# Substitutions in a nanobody against a MaoC-like domain-containing protein

The site on this MaoC-like domain-containing protein from Bacillales poses a mixed chemical problem. It is built largely from loops, where lysines and acidic residues lie among prolines, aromatic rings and a methionine. A binder has to cover the nonpolar surfaces while accommodating charged groups and backbone that would otherwise interact with water.

Target sequence: MKYHEIMIDEKFKSASYTVTKEEIMEFASQFDPQYMHIDEEKAKQSMFKGIIASGLHTLCISFKLWTDMNILGEDIIAGTGVNNLKFTKPVYPEDTLYVTAEVIKKTDKTKSGEVTLLLTSYNYDDIQVLQAEISALVSK

Starting nanobody (VHH) sequence: EVQLQASGGGLVQAGGSLRLSCAASRSISSFLVMGWYRQAPGKQRELVASITYNGYKNYPDSVKGRFAISRDNAENTVYLQMNSLKPEDTAVYYCNTLDADLEDFWGQGTQVTVSS

Here is the predicted structure of the unmutated complex.
Amino acid sequence: MKYHEIMIDEKFKSASYTVTKEEIMEFASQFDPQYMHIDEEKAKQSMFKGIIASGLHTLCISFKLWTDMNILGEDIIAGTGVNNLKFTKPVYPEDTLYVTAEVIKKTDKTKSGEVTLLLTSYNYDDIQVLQAEISALVSK
Amino acid sequence: EVQLQASGGGLVQAGGSLRLSCAASRSISSFLVMGWYRQAPGKQRELVASITYNGYKNYPDSVKGRFAISRDNAENTVYLQMNSLKPEDTAVYYCNTLDADLEDFWGQGTQVTVSS
């Protein structure tokens, strides 16, 4: 979709993604090696009672689910920001996630426009686990 | 406030079985994770089983294959089935929950004693 084809309040819903314990520990070993993400015994003794995903991993899954919808397609020029990112609930192994994206802001520019979407990630019980405002430049 | 009532402890011979119950004063579907801890005299409290809202289960190696956690949302109750009990399993067993605001709640303990 080109900048002028995108309407404020348009809403999109993704397919689903199931995260495994192996993926959680592999991601966190590289990018967020906190004990609740990589050390099974310490995580079991924590208030979480087991391994939980890094919030950053949940964000990466959420972007993949949004990108897979291919709404902007090749009309995307560049990502411009992630703002007001909140990790609202823990994500456990075998959780199934999906996202919604809602167009909340458009900023007209000379040869392009910036679109901001409210990205919200849910588990299979429709409980919100993440929310962020994502923005991108889009061709006209 | 959440109240948790643990029951089902007692005296059992080695190799025997017990089933612990933890009844909650509020719907257990609202908790992120529920679990059972145990504490023997002079030792630190340790997790022996947990179950997430999505049904994912965790056990330490010391009880894996012998203990099974389950829940019944209609009865607001979490269960711990303990099989092949050993004298080393002798402890006070506590249930605990973590809610959506990351606050934990503890039940009163129930004594499990495994005789040789």
């Amino acid at each position: 979709m080109k900048y002028h084809e995108i309407m404020i309040d348009e809403k999109f819903k993704s397919a689903s993604y199931t995260v495994t314990k192996e993926e959680i520990m592999e991601f966190a070993s590289q990018f967020d090696p906190q004990y609740m993400h990589i050390d099974e015994e310490k995580a079991k003794q924590s208030m979480f009672k087991g391994i939980i995903a890094s919030g950053l991993h949940t964000l990466c899954i959420s972007f993949k689910l949004w990108t897979d919808m291919n709404i902007l397609g090749e009309d995307i020029i560049a990502g411009t920001g992630v703002n007001n990112l909140k990790f609202t609930k823990p994500v456990y192994p075998e959780d199934t996630l999906y996202v919604t994206a809602e167009v909340i802001k458009k900023t007209d520019k000379t040869k392009s426009g910036e679109v901001t979407l409210l990205l919200t990630s849910y588990n299979y019980d429709d409980i919100q686990v993440l929310q962020a405002e994502i923005s991108a430049l889009v061709s006209k | 406030e959440v109240q948790l009532q643990a029951s089902g402890g007692g005296l059992v011979q080695a190799g025997g079985s017990l089933r612990l119950s933890c009844a909650a004063s509020r719907s257990i579907s609202s908790f992120l994770v529920m679990g059972w801890y145990r504490q023997a005299p002079g030792k630190q409290r340790e997790l022996v089983a947990s179950i997430t809202y999505n049904g994912y289960k965790n056990y330490p190696d010391s009880v894996k294959g012998r203990f099974a956690i389950s829940r019944d949302n209609a009865e607001n109750t979490v269960y711990l089935q303990m099989n092949s009990l050993k004298p080393e399993d002798t402890a006070v067993y506590y249930c605990n929950t973590l809610d959506a605001d990351l606050e934990d709640f503890w039940g009163q303990g129930t004594q499990v004693t495994v005789s040789s």

All structures and effects on binding here come from structure prediction, so they are plausible estimates and not measurements. Numbering runs sequentially along each chain and follows no antibody scheme.

In the starting model, binder V33, Y37, L47, S50 and N96 surround target K49. The binder's CDR2 runs along target Y92 to D95, binder L32 and L102 rest on target P90, and binder L98 lies against target M47 and F48. Each mutant is made from the best design so far, called the parent, and compared with it.

## N96A

The predicted effect of N96A on affinity is beneficial. In the parent, this CDR3 asparagine lies against target K49 and hydrogen bonds to it. Alanine only grazes the lysine, and binder S50 also stops packing against it.

The lost contacts do not explain the gain. One possibility is that the amide crowds the lysine, or that its hydrogen bond does not repay the cost of shedding water. N96A is carried forward.

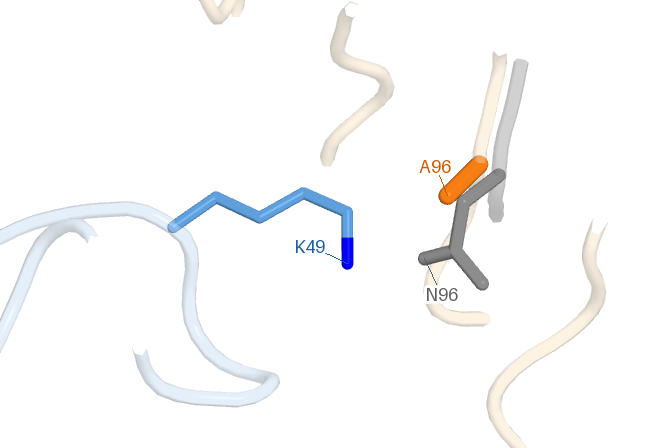
Binder N96A beside target K49, with the old side chain in gray, the new one in orange and the target in blue. Here and below, any dashes link polar atoms that lie close in one sampled model; the text goes by what most predictions agree on, which may be fewer bonds.

## A100L/D104E

A100L/D104E has a computed consequence for complex formation: a gain. Both positions are in CDR3. Binder residue 100 hydrogen bonds to target K89 through its backbone, whether it is alanine or leucine. Binder E104 keeps the salt bridge that aspartate makes with target K49 and adds packing against target M47.

The extra methylene of glutamate plausibly lets one side chain serve both the charge and its nonpolar neighbor. The substitutions arrive together, however, so neither can take the credit alone. Both enter the parent.

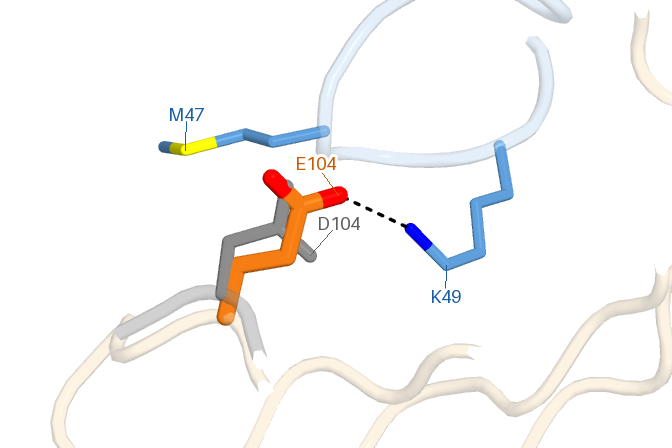
Binder D104E with target M47 and K49.

## L98I

If L98I is made, binding is predicted to be far poorer. The CDR3 leucine touches both target M47 and F48, whereas isoleucine keeps only M47. Binder E104 also loses its packing on M47, while binder N58 gains contact with target K44.

The two isomers are similarly hydrophobic, but isoleucine branches closer to the backbone. This patch therefore appears to select for shape, with the forked tip of leucine reaching the phenylalanine ring. The parent keeps L98.

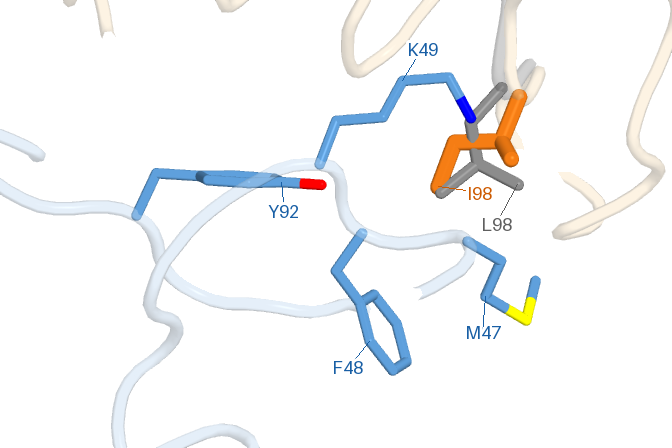
Binder L98I with target M47, F48, K49 and Y92.

## G35W

Under G35W, modelled affinity goes down. The CDR1 glycine hardly reaches target K49, and tryptophan packs directly against it. Binder Y53 also gains contact with target Y92, and binder N58 with target K44 and the backbone of K49.

In exchange, binder V33 leaves target Y92, and binder Y37 loses its packing on target K49 and a hydrogen bond to the backbone of target S46. The indole seems to make room for itself at the expense of well-placed neighbors. Glycine stays.

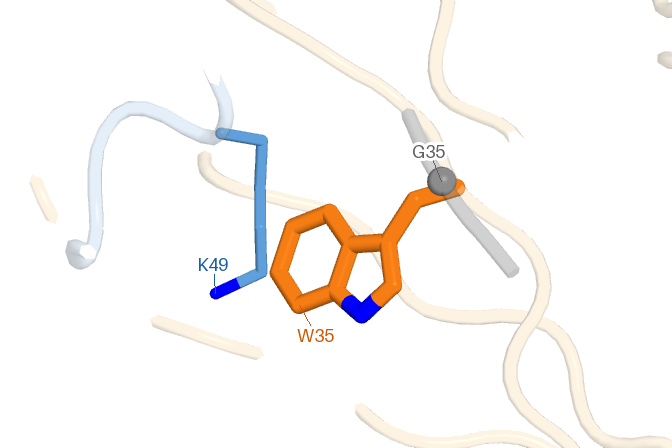
Binder G35W with target K49.

## Y56F

From Y56F, no real effect on affinity is expected. The CDR2 ring lies against target P93 and E94 with or without its hydroxyl, and phenylalanine additionally touches target K21. Aromatic faces commonly pack well on proline, so the ring is probably the useful part of this residue. With no clear advantage to the mutant, the parent retains Y56.

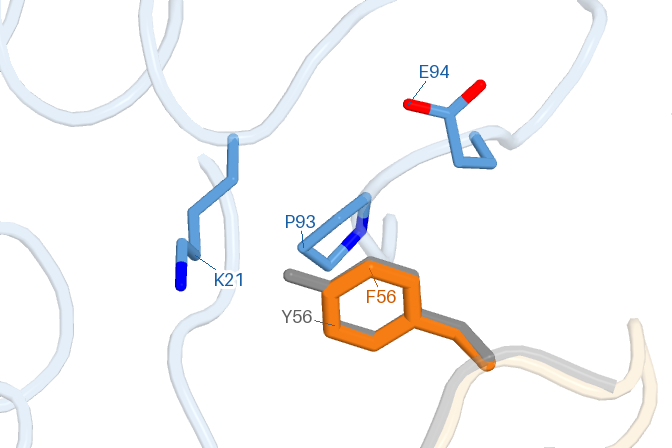
Binder Y56F with target K21, P93 and E94.

## N54K

For N54K, the predicted consequence for complex formation is a large loss. The parent's CDR2 asparagine hydrogen bonds to the backbone of target P93 and to target D95. The lysine cannot be placed reliably in the model, so its contacts are unknown.

A positive charge might seem suited to target E94 and D95, but a long, flexible amine is unlikely to reproduce the hydrogen-bond geometry of a short amide. The substitution is dropped.

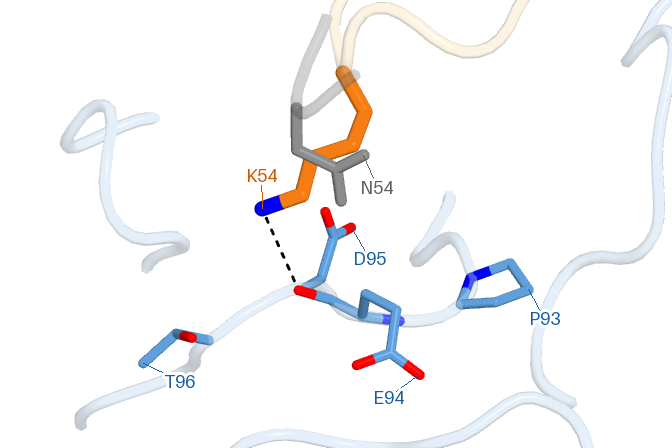
Binder N54K with target P93, E94, D95 and T96.

## Y53T/L100G

With Y53T/L100G, binding is expected to be poorer. In CDR2, binder Y53 hydrogen bonds to target D95 and N123 and packs against both, as well as against target D125. Threonine only brushes D125, and neighboring binder N54 loses its bond to the backbone of target P93. In CDR3, glycine preserves the backbone hydrogen bond to target K89.

The visible losses are in CDR2, which suggests that threonine is too short. Glycine may also loosen CDR3, and this mutant cannot separate the two effects. Neither substitution is kept.

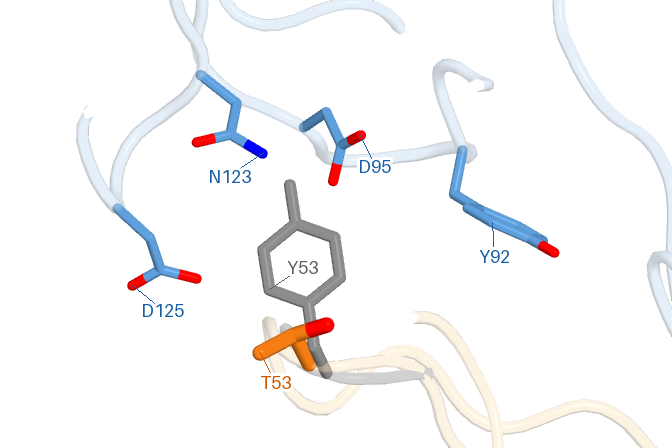
Binder Y53T with target Y92, D95, N123 and D125.

## N54I

Under N54I, computed affinity falls. Isoleucine finds packing against target E94 and Y124, but it cannot form the asparagine's hydrogen bonds to target D95 and the P93 backbone. A charged and a nonpolar replacement both fare worse, so the simplest inference is that this position depends on the polar fit of the amide. N54 remains.

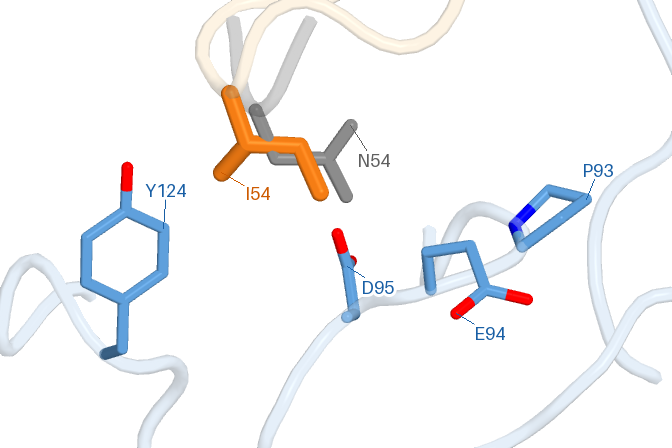
Binder N54I with target P93, E94, D95 and Y124.

## N58E

The expected effect of N58E on affinity is essentially none. In the parent, this CDR2 asparagine makes only glancing contact with target K44, K49 and G50. Glutamate forms a salt bridge with target K21 but also comes near the negative charge of target E40. Attraction and repulsion may roughly cancel, and the parent is unchanged.

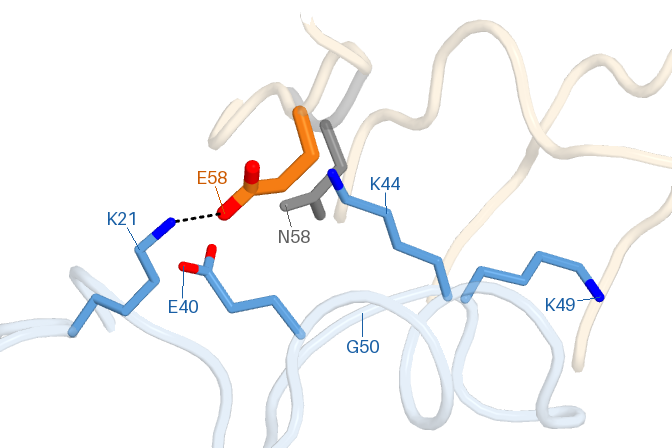
Binder N58E with target K21, E40, K44, K49 and G50.

## Y53H

Y53H brings a predicted gain in complex formation. Tyrosine hydrogen bonds to target D95 and N123. Histidine keeps the bond to D95, makes one to target D125 and still rests against N123, although it gives up the packing on the aspartates.

With two ring nitrogens, imidazole is well suited to sit between carboxylates, and acidic surroundings could favor its protonated form. It plausibly offers the reach that threonine lacks and a better polar match than tyrosine. Y53H joins the parent.

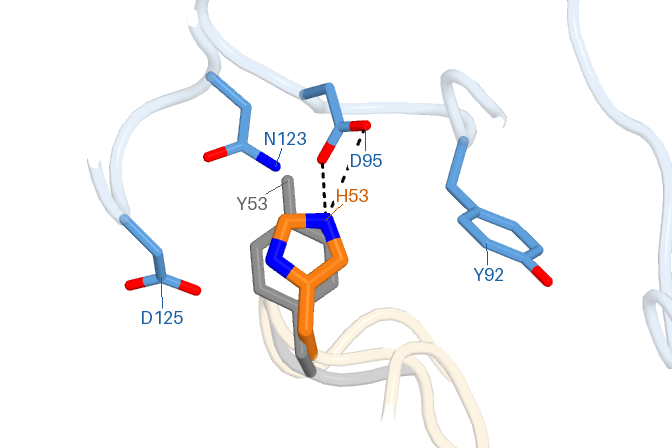
Binder Y53H with target Y92, D95, N123 and D125.

## L32F

If L32F is made, modelled binding is comparable to the parent's. The CDR1 leucine contacts target P90, while phenylalanine spreads over target K89, P90, Y92 and I127. Binder N54 also picks up packing against target E94.

The broader contact brings no evident benefit, perhaps because leucine already supplies the nonpolar cover that matters here. L32 is retained.

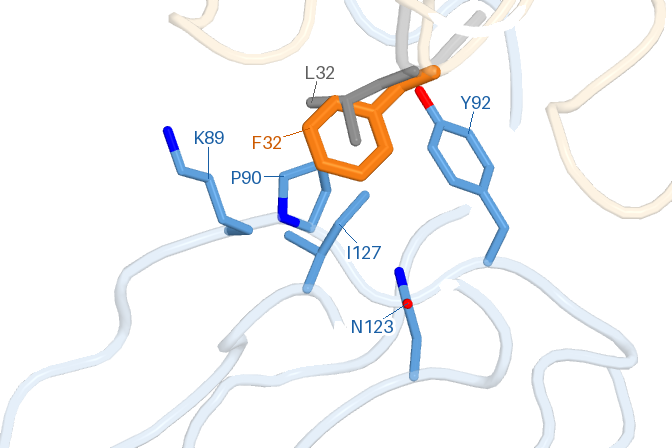
Binder L32F with target K89, P90, Y92, N123 and I127.

## L102F

Under L102F, predicted affinity goes down. The CDR3 leucine sits on target P90. Phenylalanine keeps that contact and extends to target K89, against which binder L100 now packs too.

These added contacts do not account for the loss. A rigid ring may simply fit this part of the loop less comfortably than leucine does. The parent keeps L102.

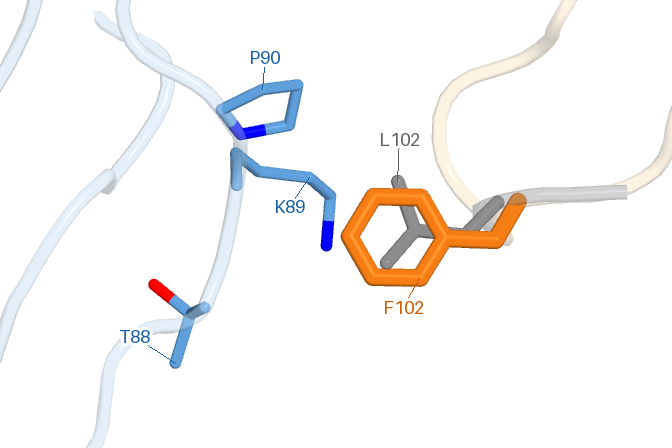
Binder L102F with target T88, K89 and P90.

## T52M/Y59Q

The computed effect of T52M/Y59Q on affinity is detrimental. Both substitutions are in CDR2. Methionine lies against target Y92 as threonine does, and glutamine, like the tyrosine it replaces, scarcely meets target K44.

The unchanged contacts offer no explanation. Either original residue could help hold the shape of CDR2, but the loss cannot be assigned to one of them. Both substitutions are set aside.

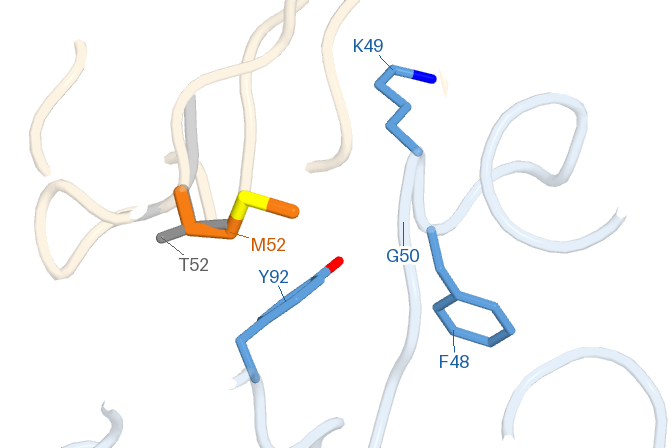
Binder T52M with target F48, K49, G50 and Y92.

## N58Y

For N58Y, the modelled consequence for complex formation is a large loss. Tyrosine packs against target K44, whereas asparagine only skims target K44, K49 and G50. Nothing in that exchange obviously warrants such a penalty. Since glutamate is tolerated here, the difficulty may be the bulk of an aromatic ring so close to the target loop. N58 stays.

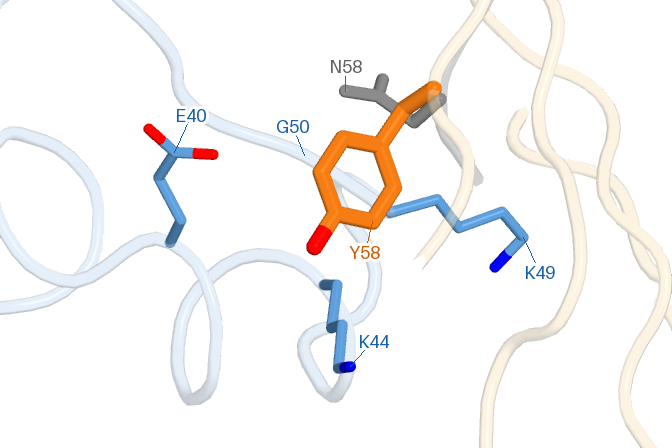
Binder N58Y with target E40, K44, K49 and G50.

## L32E

If L32E is made, binding is expected to be much poorer. Glutamate still touches target P90, but it brings a carboxylate to a nonpolar ring that cannot donate a hydrogen bond, and it forms no salt bridge with nearby target K89. Binder Y37 also loses a hydrogen bond to the backbone of target K44.

Leucine and phenylalanine perform alike here, so a likely cause is the cost of partly burying an unpaired charge. The substitution is not carried forward.

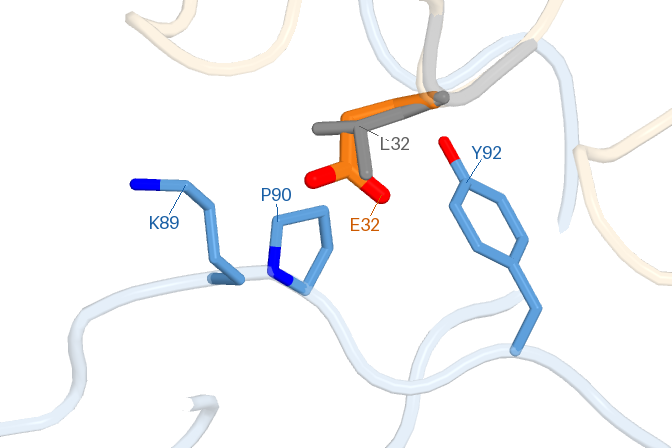
Binder L32E with target K89, P90 and Y92.

## Y53H/N96A/A100L/D104E

The best design overall carries Y53H/N96A/A100L/D104E. It is predicted to bind far better than the starting nanobody, and its interface is modelled with confidence.

Final sequence: EVQLQASGGGLVQAGGSLRLSCAASRSISSFLVMGWYRQAPGKQRELVASITHNGYKNYPDSVKGRFAISRDNAENTVYLQMNSLKPEDTAVYYCATLDLDLEEFWGQGTQVTVSS

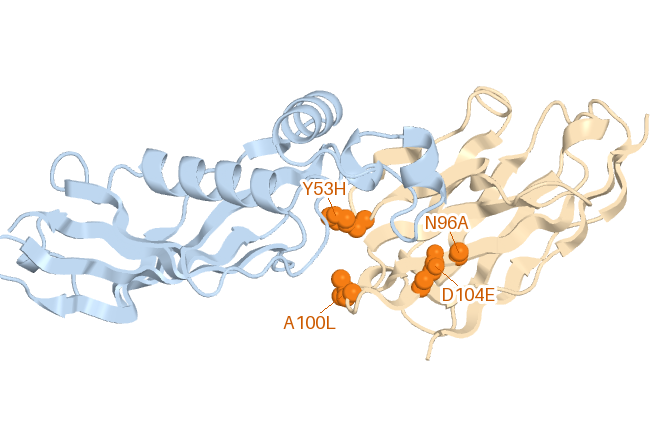
The whole final complex, with the target in pale blue, the binder in pale orange and the side chains that differ from the start as orange spheres.

## What this target wants from a binder

Around target K49, the predictions favor an enclosure that leaves the lysine room. Binder V33, Y37 and L47 pack against it, S50 hydrogen bonds to its backbone and E104 pairs with its charge. Small residues are preferred alongside, with glycine over tryptophan at binder position 35 and alanine over asparagine at 96. Next door, target M47 and F48 are served much better by leucine than by isoleucine at binder position 98.

At target D95 and D125, the predictions favor well-placed hydrogen-bond donors, namely binder H53 and N54. Beside them, binder T52 covers target Y92, and either tyrosine or phenylalanine at binder position 56 covers target P93.

At target P90, the preference is for nonpolar side chains: leucine or phenylalanine at binder position 32, and leucine at 102. Binder L100 hydrogen bonds to target K89 through its backbone and touches target I127 in the final model, although its predicted benefit is seen only together with E104.

The predictions argue against a negative charge at binder position 32, lysine or isoleucine at 54, and aromatic bulk at 35, 58 or 102. Across this site, they favor side chains that match the local shape and polarity over those that merely touch more of the target.